Changing a minibinder against ribonuclease VapC

The site on this target, ribonuclease VapC from a Chloroflexota bacterium, poses a problem of mixed chemistry. Its helices and loops carry acidic and basic side chains among nonpolar ones, so a binder has to cover greasy surface without stranding a charge. Every structure and outcome here is a model's prediction, and experiments might show something different.

Target sequence: MPVFLDTNIILRHLLRDDEEKAYRCKDFLSQLEQAKIKARTSDIVIHEVVFVLERTYRQPKAEIRDLLLPIILFPGLILPGKRQYARAFDLYVGKNISFADASNAALMERLNITEVVSYDLHFDRIEGLKRIEP

Starting binder, 93 residues: MNFFEGIDPSKVETEEQAREAFEKLFKRLYEEGVSPKKAKNIGSELGSKIRQSTLEKALEKGIPLTDVYDFPEIVRKAYNKYLEKFIKKAENN

Backbone model:
Amino acid sequence: MPVFLDTNIILRHLLRDDEEKAYRCKDFLSQLEQAKIKARTSDIVIHEVVFVLERTYRQPKAEIRDLLLPIILFPGLILPGKRQYARAFDLYVGKNISFADASNAALMERLNITEVVSYDLHFDRIEGLKRIEP
Amino acid sequence: MNFFEGIDPSKVETEEQAREAFEKLFKRLYEEGVSPKKAKNIGSELGSKIRQSTLEKALEKGIPLTDVYDFPEIVRKAYNKYLEKFIKKAENN
């Protein structure tokens, strides 16, 4: 029976703010990397990790991508559609937009949706998308 | 033009080498009159190249990626230090 991987396991490993817990979280994540165990997670967990690293800890978007994307892709981490995050992070870093907007833009690209109804001018930064106001 | 000339991310393996790489980059960016916004982005790109090189080396050696995540913190600290110096110098000009 798979376990669920919560936000704080990833954060303890990445932030290393509690040495003993950081070591234990590293060991658990290493087992997911080596596919020795499996754990399920959710998009909500991924978005919360990004939010905490960016807003609470003020880490650069590029660093967040470089550290989190490999963890998302660990063979033992079960998250449907997780390979889409490579594109979401490219947009997040390259267009300097929110992770939510980047994730939605990556979804629109996968679905061949080229028009977005939105008041958010940040979508104008994304090549291939046309922003429409209602 | 080539702001990374003479800076090889794959050879950055120590804290001192990270500081030297970012110092050289931001000094060059200042001399070329690069805006703070553009300099921030270019510095972030160097940080990414260094982090990616560290991860690639770990994969080649069969070392778990989770074992090398302390080095990215060193890269971040070096980047932030020299970016802050760049911005401060640009504001006082």

Each trial alters the current lead, the best design so far, and is compared with it. The first lead is the starting binder, which the model cannot place on the target with confidence.

Trial 1. What does Lys40→Tyr do in the binder's second helix?

Result: It comes out about level in the prediction. An aromatic ring replaces a flexible positive side chain, but neither version has a reliable placement, so there are no contacts to compare. Lys40 stays.

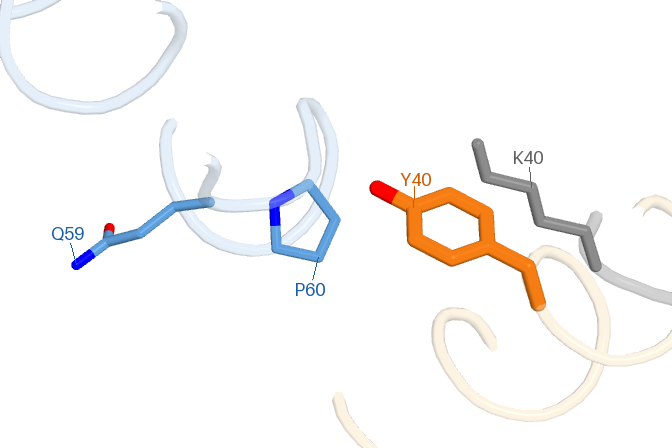
Lys40→Tyr near target Gln59 and Pro60, with the old side chain gray, the new one orange and target residues blue. Each close-up shows one of several predicted models, with close polar atoms joined by dashes; some don't hold up in repeat predictions, and the text doesn't count them.

Trial 2. How does the binder fare with Leu55→Glu/Pro64→Ile, in the second helix and the following loop?

Result: The pair comes out behind in the prediction and is dropped. One change adds a charge and the other frees the backbone from proline's ring. With the binding mode still uncertain, contacts explain nothing, and neither change can be singled out.

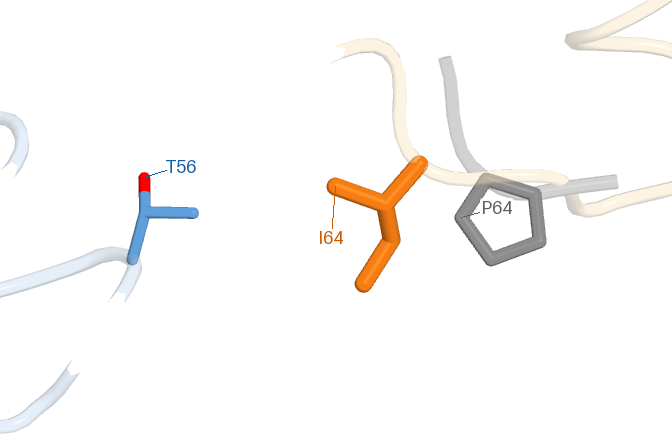
Pro64→Ile with target Thr56, the old binder laid onto the new pose.

Trial 3. What follows from Glu73→Asp, which shortens an acid in the third helix?

Result: This design comes out ahead in the prediction and becomes the current lead. The binder now has a credible placement, with Asp73 forming a salt bridge to Arg16 in a target loop. The shorter side chain may hold its charge more conveniently in this design, though later trials qualify that idea.

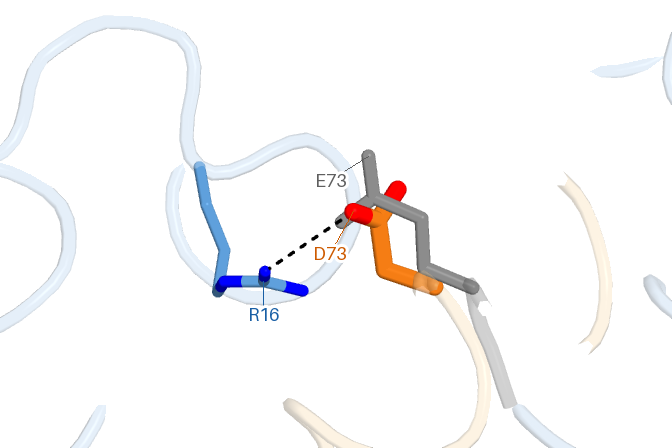
Glu73→Asp beside target Arg16.

Trial 4. What does Lys40→Tyr do now that Asp73 is present?

Result: This time the prediction puts it far behind. Lys40 has no consistent contact with the target, yet with tyrosine there the whole placement becomes doubtful. The contacts offer no explanation, and lysine is kept.

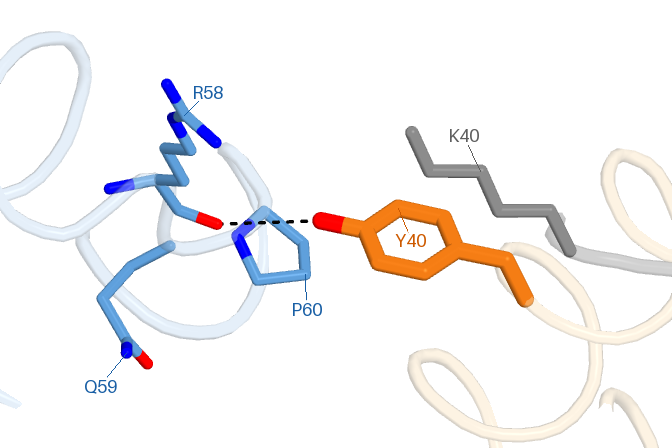
Lys40→Tyr near target Arg58, Gln59 and Pro60.

Trial 5. What is the effect of Arg76→His, farther along the third helix?

Result: Histidine comes out behind in the prediction. The binder's Arg76 lies against Glu63 on a target helix and forms a salt bridge with it, whereas the variant has no dependable pose. Being shorter and mostly uncharged, histidine probably cannot replace that pairing.

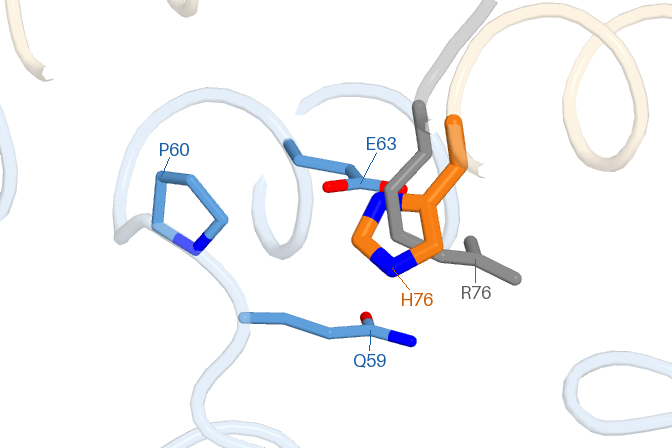
Arg76→His with target Gln59, Pro60 and Glu63.

Trial 6. And Arg76→Tyr at the same position?

Result: The variant falls far behind in the prediction, again without a trustworthy placement. Tyrosine offers more reach than histidine and can donate a hydrogen bond, but has no positive charge for target Glu63. Both substitutions suggest that charge matters here, and Arg76 remains.

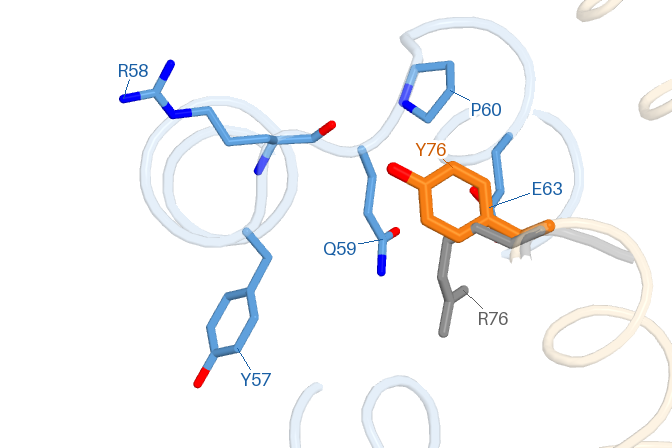
Arg76→Tyr near target Gln59, Pro60 and Glu63, the variant laid onto the earlier design's pose.

Trial 7. What happens with Pro72→Phe, within the third helix?

Result: Phenylalanine comes out far ahead in the prediction and joins the current lead. Both residues touch target Leu67, but the aromatic ring offers more nonpolar surface, and removing proline restores a backbone hydrogen-bond donor to the helix.

Either could help the binder settle, and its contacts do shift elsewhere. Binder Ser44 meets target Pro60, binder Leu55 meets target Pro70, and binder Asp70 forms a salt bridge with target Arg16. Binder Thr66 loses touch with target His13.

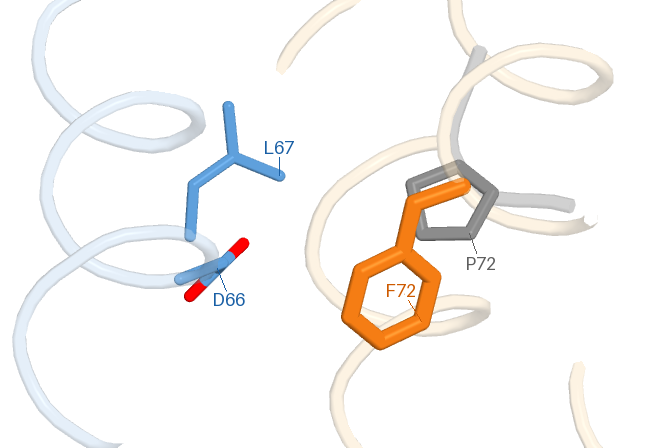
Pro72→Phe beside target Asp66 and Leu67.

Trial 8. How does Thr66→Tyr fare near the start of the third helix?

Result: It comes out far behind in the prediction. The binder's Thr66 nestles against target Leu29, Ser30 and Phe74 and hydrogen-bonds to Glu33 through both side chain and backbone. Tyrosine rests against target Lys26 and Ser30 instead, losing those hydrogen bonds, and the salt bridge from binder Asp67 to Lys26 also goes. The ring seems too large for the spot.

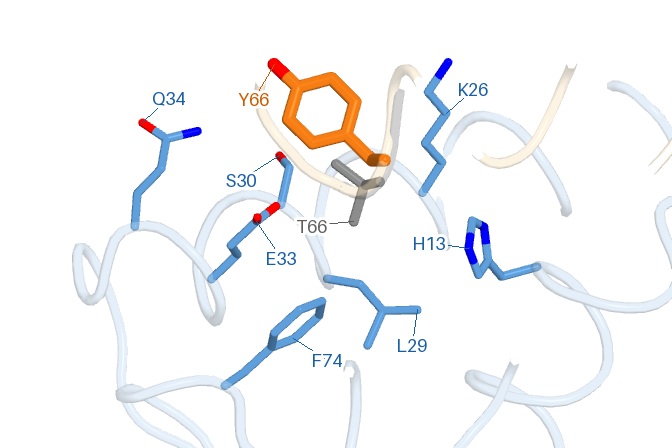
Thr66→Tyr among target Lys26, Leu29, Ser30, Glu33 and Phe74.

Trial 9. What about Thr66→Ser, which removes only a methyl group?

Result: Serine ends up behind in the prediction, so Thr66 stays. It keeps both hydrogen bonds to target Glu33 and adds one to Ser30, but no longer touches Leu29 or Phe74. Threonine's methyl apparently supplies nonpolar contact that the extra hydrogen bond does not repay.

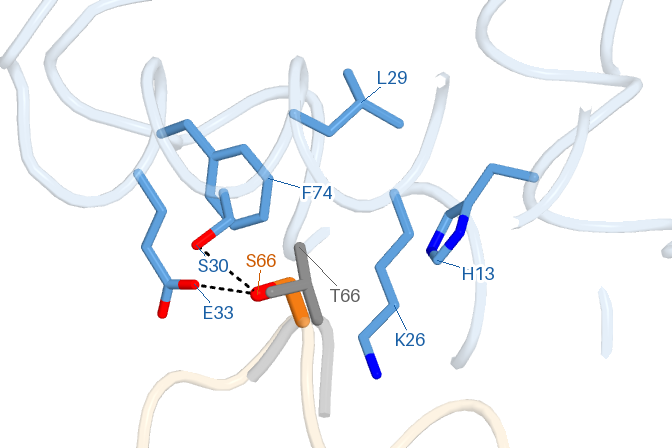
Thr66→Ser with target Leu29, Ser30, Glu33 and Phe74.

Trial 10. What does Arg51→His do in the second helix?

Result: In the prediction it lands far behind and is discarded. The binder's Arg51 lies along two target acids, Glu63 and Asp66, forming a salt bridge with the latter. With histidine the placement becomes uncertain, plausibly because this acidic patch calls for a long, positive side chain.

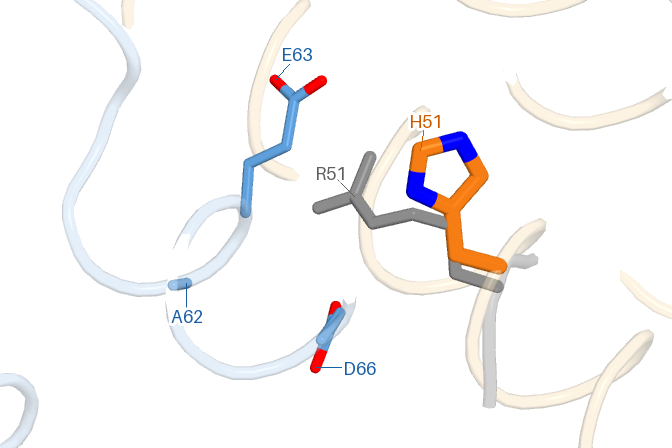
Arg51→His beside target Ala62, Glu63 and Asp66.

Trial 11. What happens when Asp73→Glu restores the original acid?

Result: The two come out roughly even in the prediction, and Asp73 is retained. By now aspartate only grazes target Arg16, while the longer glutamate rests against it. With Phe72 in place and binder Asp70 pairing with Arg16, the length of this side chain seems to matter little.

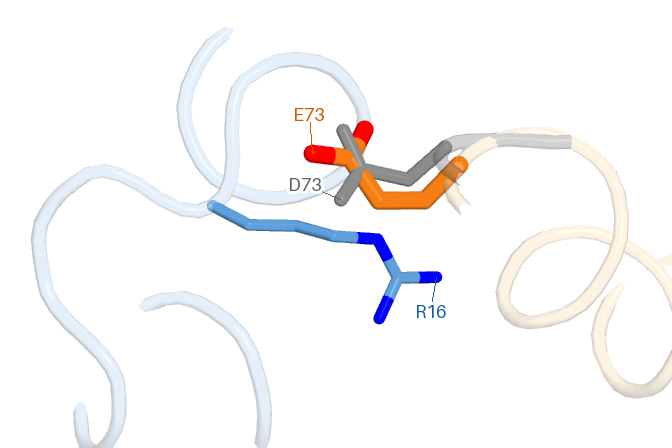
Asp73→Glu next to target Arg16.

Trial 12. How do Ser48→Lys/Phe72→Trp, one in each contacting helix, affect the design?

Result: Together they come out far behind in the prediction, and neither is kept. In the current lead, Ser48 hydrogen-bonds to target Arg65 and Asp66, and Phe72 covers target Leu67. The variant cannot be placed reliably. Lysine might be repelled by Arg65, or tryptophan might be too bulky, but this trial cannot separate the two.

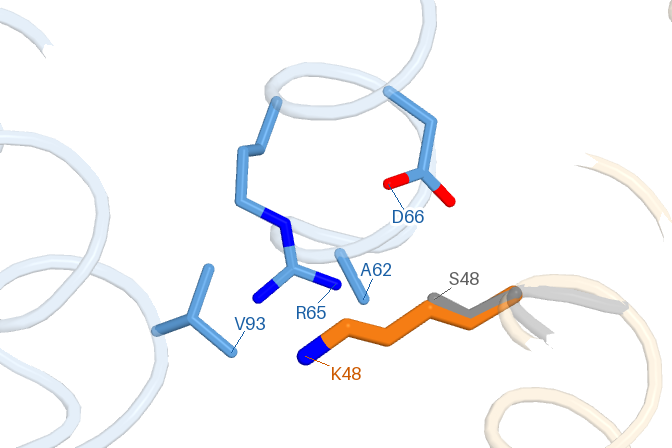
Ser48→Lys with target Ala62, Arg65 and Asp66, the variant laid onto the earlier design's pose.

Trial 13. What does Pro64→Leu do in the loop before the third helix?

Result: Leucine comes out ahead in the prediction and is carried forward. Proline only brushes target Glu33, whereas leucine lies against both Glu33 and Gln34. These polar residues have nonpolar stems, and leucine's greater reach probably lets it cover them.

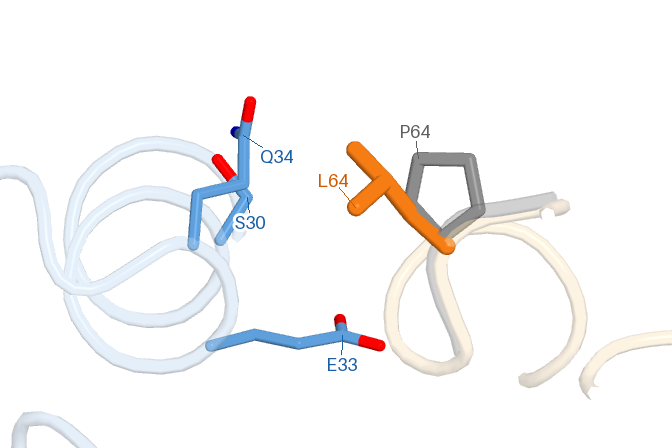
Pro64→Leu near target Ser30, Glu33 and Gln34.

Trial 14. What comes of Asp73→Phe, an aromatic ring in place of an acid?

Result: The prediction has it neither ahead nor behind, so Asp73 stays. Aspartate touches target Arg16 in this lead, and phenylalanine touches both Arg16 and Leu14. Binder Arg76 gains a hydrogen bond to the backbone of Leu14, while the salt bridge to target Lys26 passes from binder Asp67 to Asp70. Position 73 appears not to need a charge at this stage, and added contacts need not bring a gain.

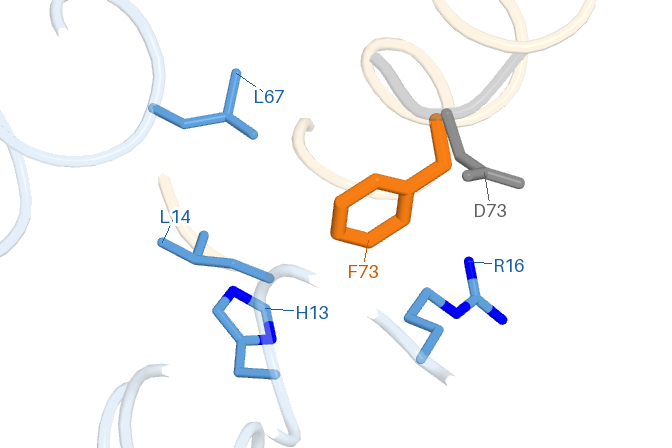
Asp73→Phe with target His13, Leu14, Arg16 and Leu67.

Trial 15. What is the effect of reversing a charge with Arg51→Glu?

Result: Glutamate comes out far behind in the prediction, and the model loses confidence in the placement. An acid replaces the arginine that lay along target Glu63 and paired with Asp66, so repulsion is likely. Since histidine also fared poorly, losing the arginine may be damaging enough by itself. Arg51 is kept.

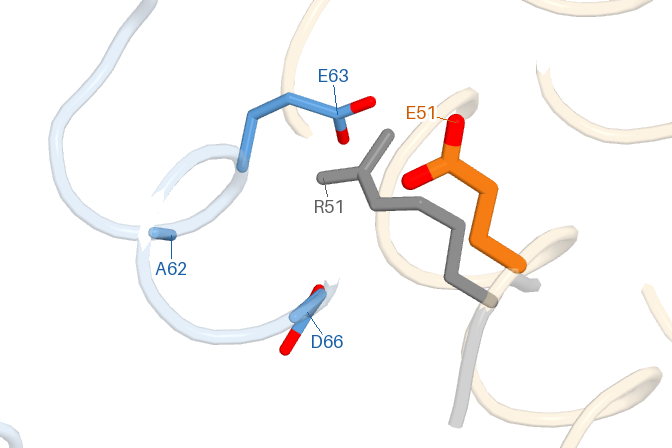
Arg51→Glu beside target Ala62, Glu63 and Asp66.

Trial 16. How does Leu65→Lys fare at the start of the third helix?

Result: It finishes about level in the prediction, and Leu65 remains. Both residues touch target Glu33 and hydrogen-bond to it through their backbone, but lysine gives up leucine's contact with target Phe74. The backbone bond, available to either residue, may be what counts most here.

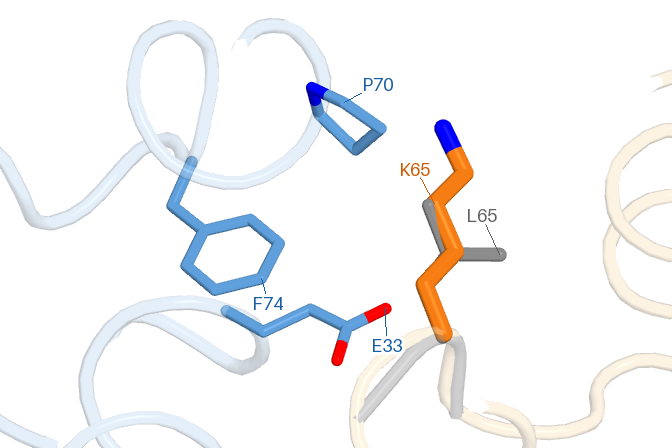
Leu65→Lys with target Glu33, Pro70 and Phe74.

Trial 17. What follows from Leu64→Gln/Thr66→Glu, on either side of that position?

Result: The prediction leaves this pair far behind, with no convincing pose, and it is dropped. Leu64 had covered target Glu33 and Gln34, while Thr66 had bonded to Glu33 and touched Leu29, Ser30 and Phe74. A larger, negative residue beside Glu33 is a plausible cause, consistent with the other changes at 66, but glutamine's share is unknown.

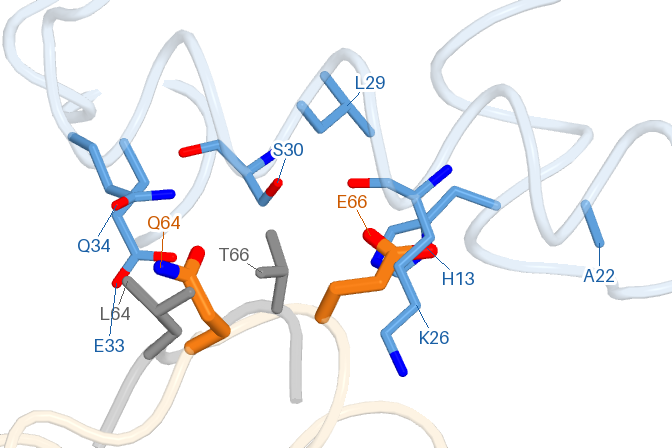
Leu64→Gln/Thr66→Glu near target Leu29, Ser30, Glu33 and Gln34, the variant laid onto the earlier design's pose.

Trial 18. What happens with Lys40→Tyr/Glu56→Ala, both in the second helix?

Result: The combination comes out ahead in the prediction and becomes the current lead. Tyr40 rests against target Pro60, where lysine had no lasting contact, and position 56 makes no consistent contact before or after. Binder Gln52 also gains contact with target Asp66, and binder Asp70 forms a salt bridge with target Lys26.

Aromatic rings often sit well against proline, but tyrosine alone was level once and far behind once in earlier leads. The gain could depend on Ala56 or on the changes adopted since, so neither member of the pair can take the credit.

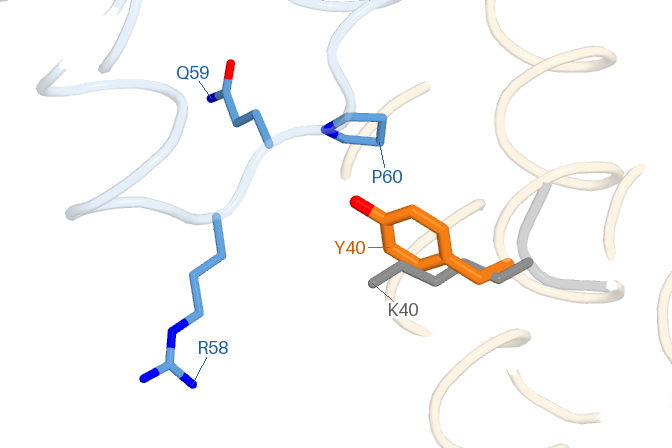
Lys40→Tyr with target Arg58, Gln59 and Pro60.

This design is the overall best. It carries Lys40→Tyr/Glu56→Ala/Pro64→Leu/Pro72→Phe/Glu73→Asp, comes out far ahead of the start in the prediction, and has a confidently modelled interface.

Final binder: MNFFEGIDPSKVETEEQAREAFEKLFKRLYEEGVSPKKAYNIGSELGSKIRQSTLAKALEKGILLTDVYDFFDIVRKAYNKYLEKFIKKAENN

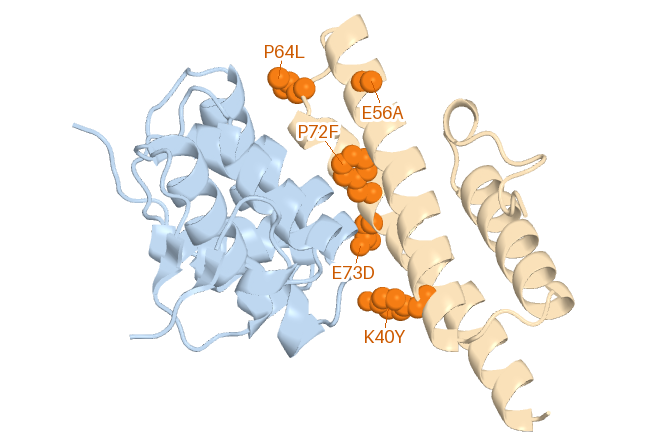
The whole final complex, with the target pale blue, the binder pale orange and side chains that differ from the start as orange spheres.

The predictions favor long, positive side chains at binder positions 51 and 76, facing the target's Glu63 and Asp66. At binder position 66 they favor threonine, small enough to fit, with a hydroxyl for target Glu33 and a methyl for Leu29 and Phe74. They also favor phenylalanine at 72 over target Leu67, and leucine at 64 along target Glu33 and Gln34. Tyrosine at 40 against target Pro60 is supported only in the final combination.

Other modelled contacts were never tested singly. Binder Tyr69 touches target His13, Leu14, Leu67 and Ile71, binder Asp67 and Asp70 pair with target Lys26, and Asp70 also pairs with Arg16. Binder Ser48 and Gln52 hydrogen-bond to target Asp66, while binder Leu55 covers target Pro70, and binder Ser44 and Tyr79 meet target Pro60.

Binder positions 65 and 73 look tolerant once the rest is in place. The predictions argue against giving up either arginine, making residue 66 bulkier or removing its methyl, and keeping proline at 64 or 72.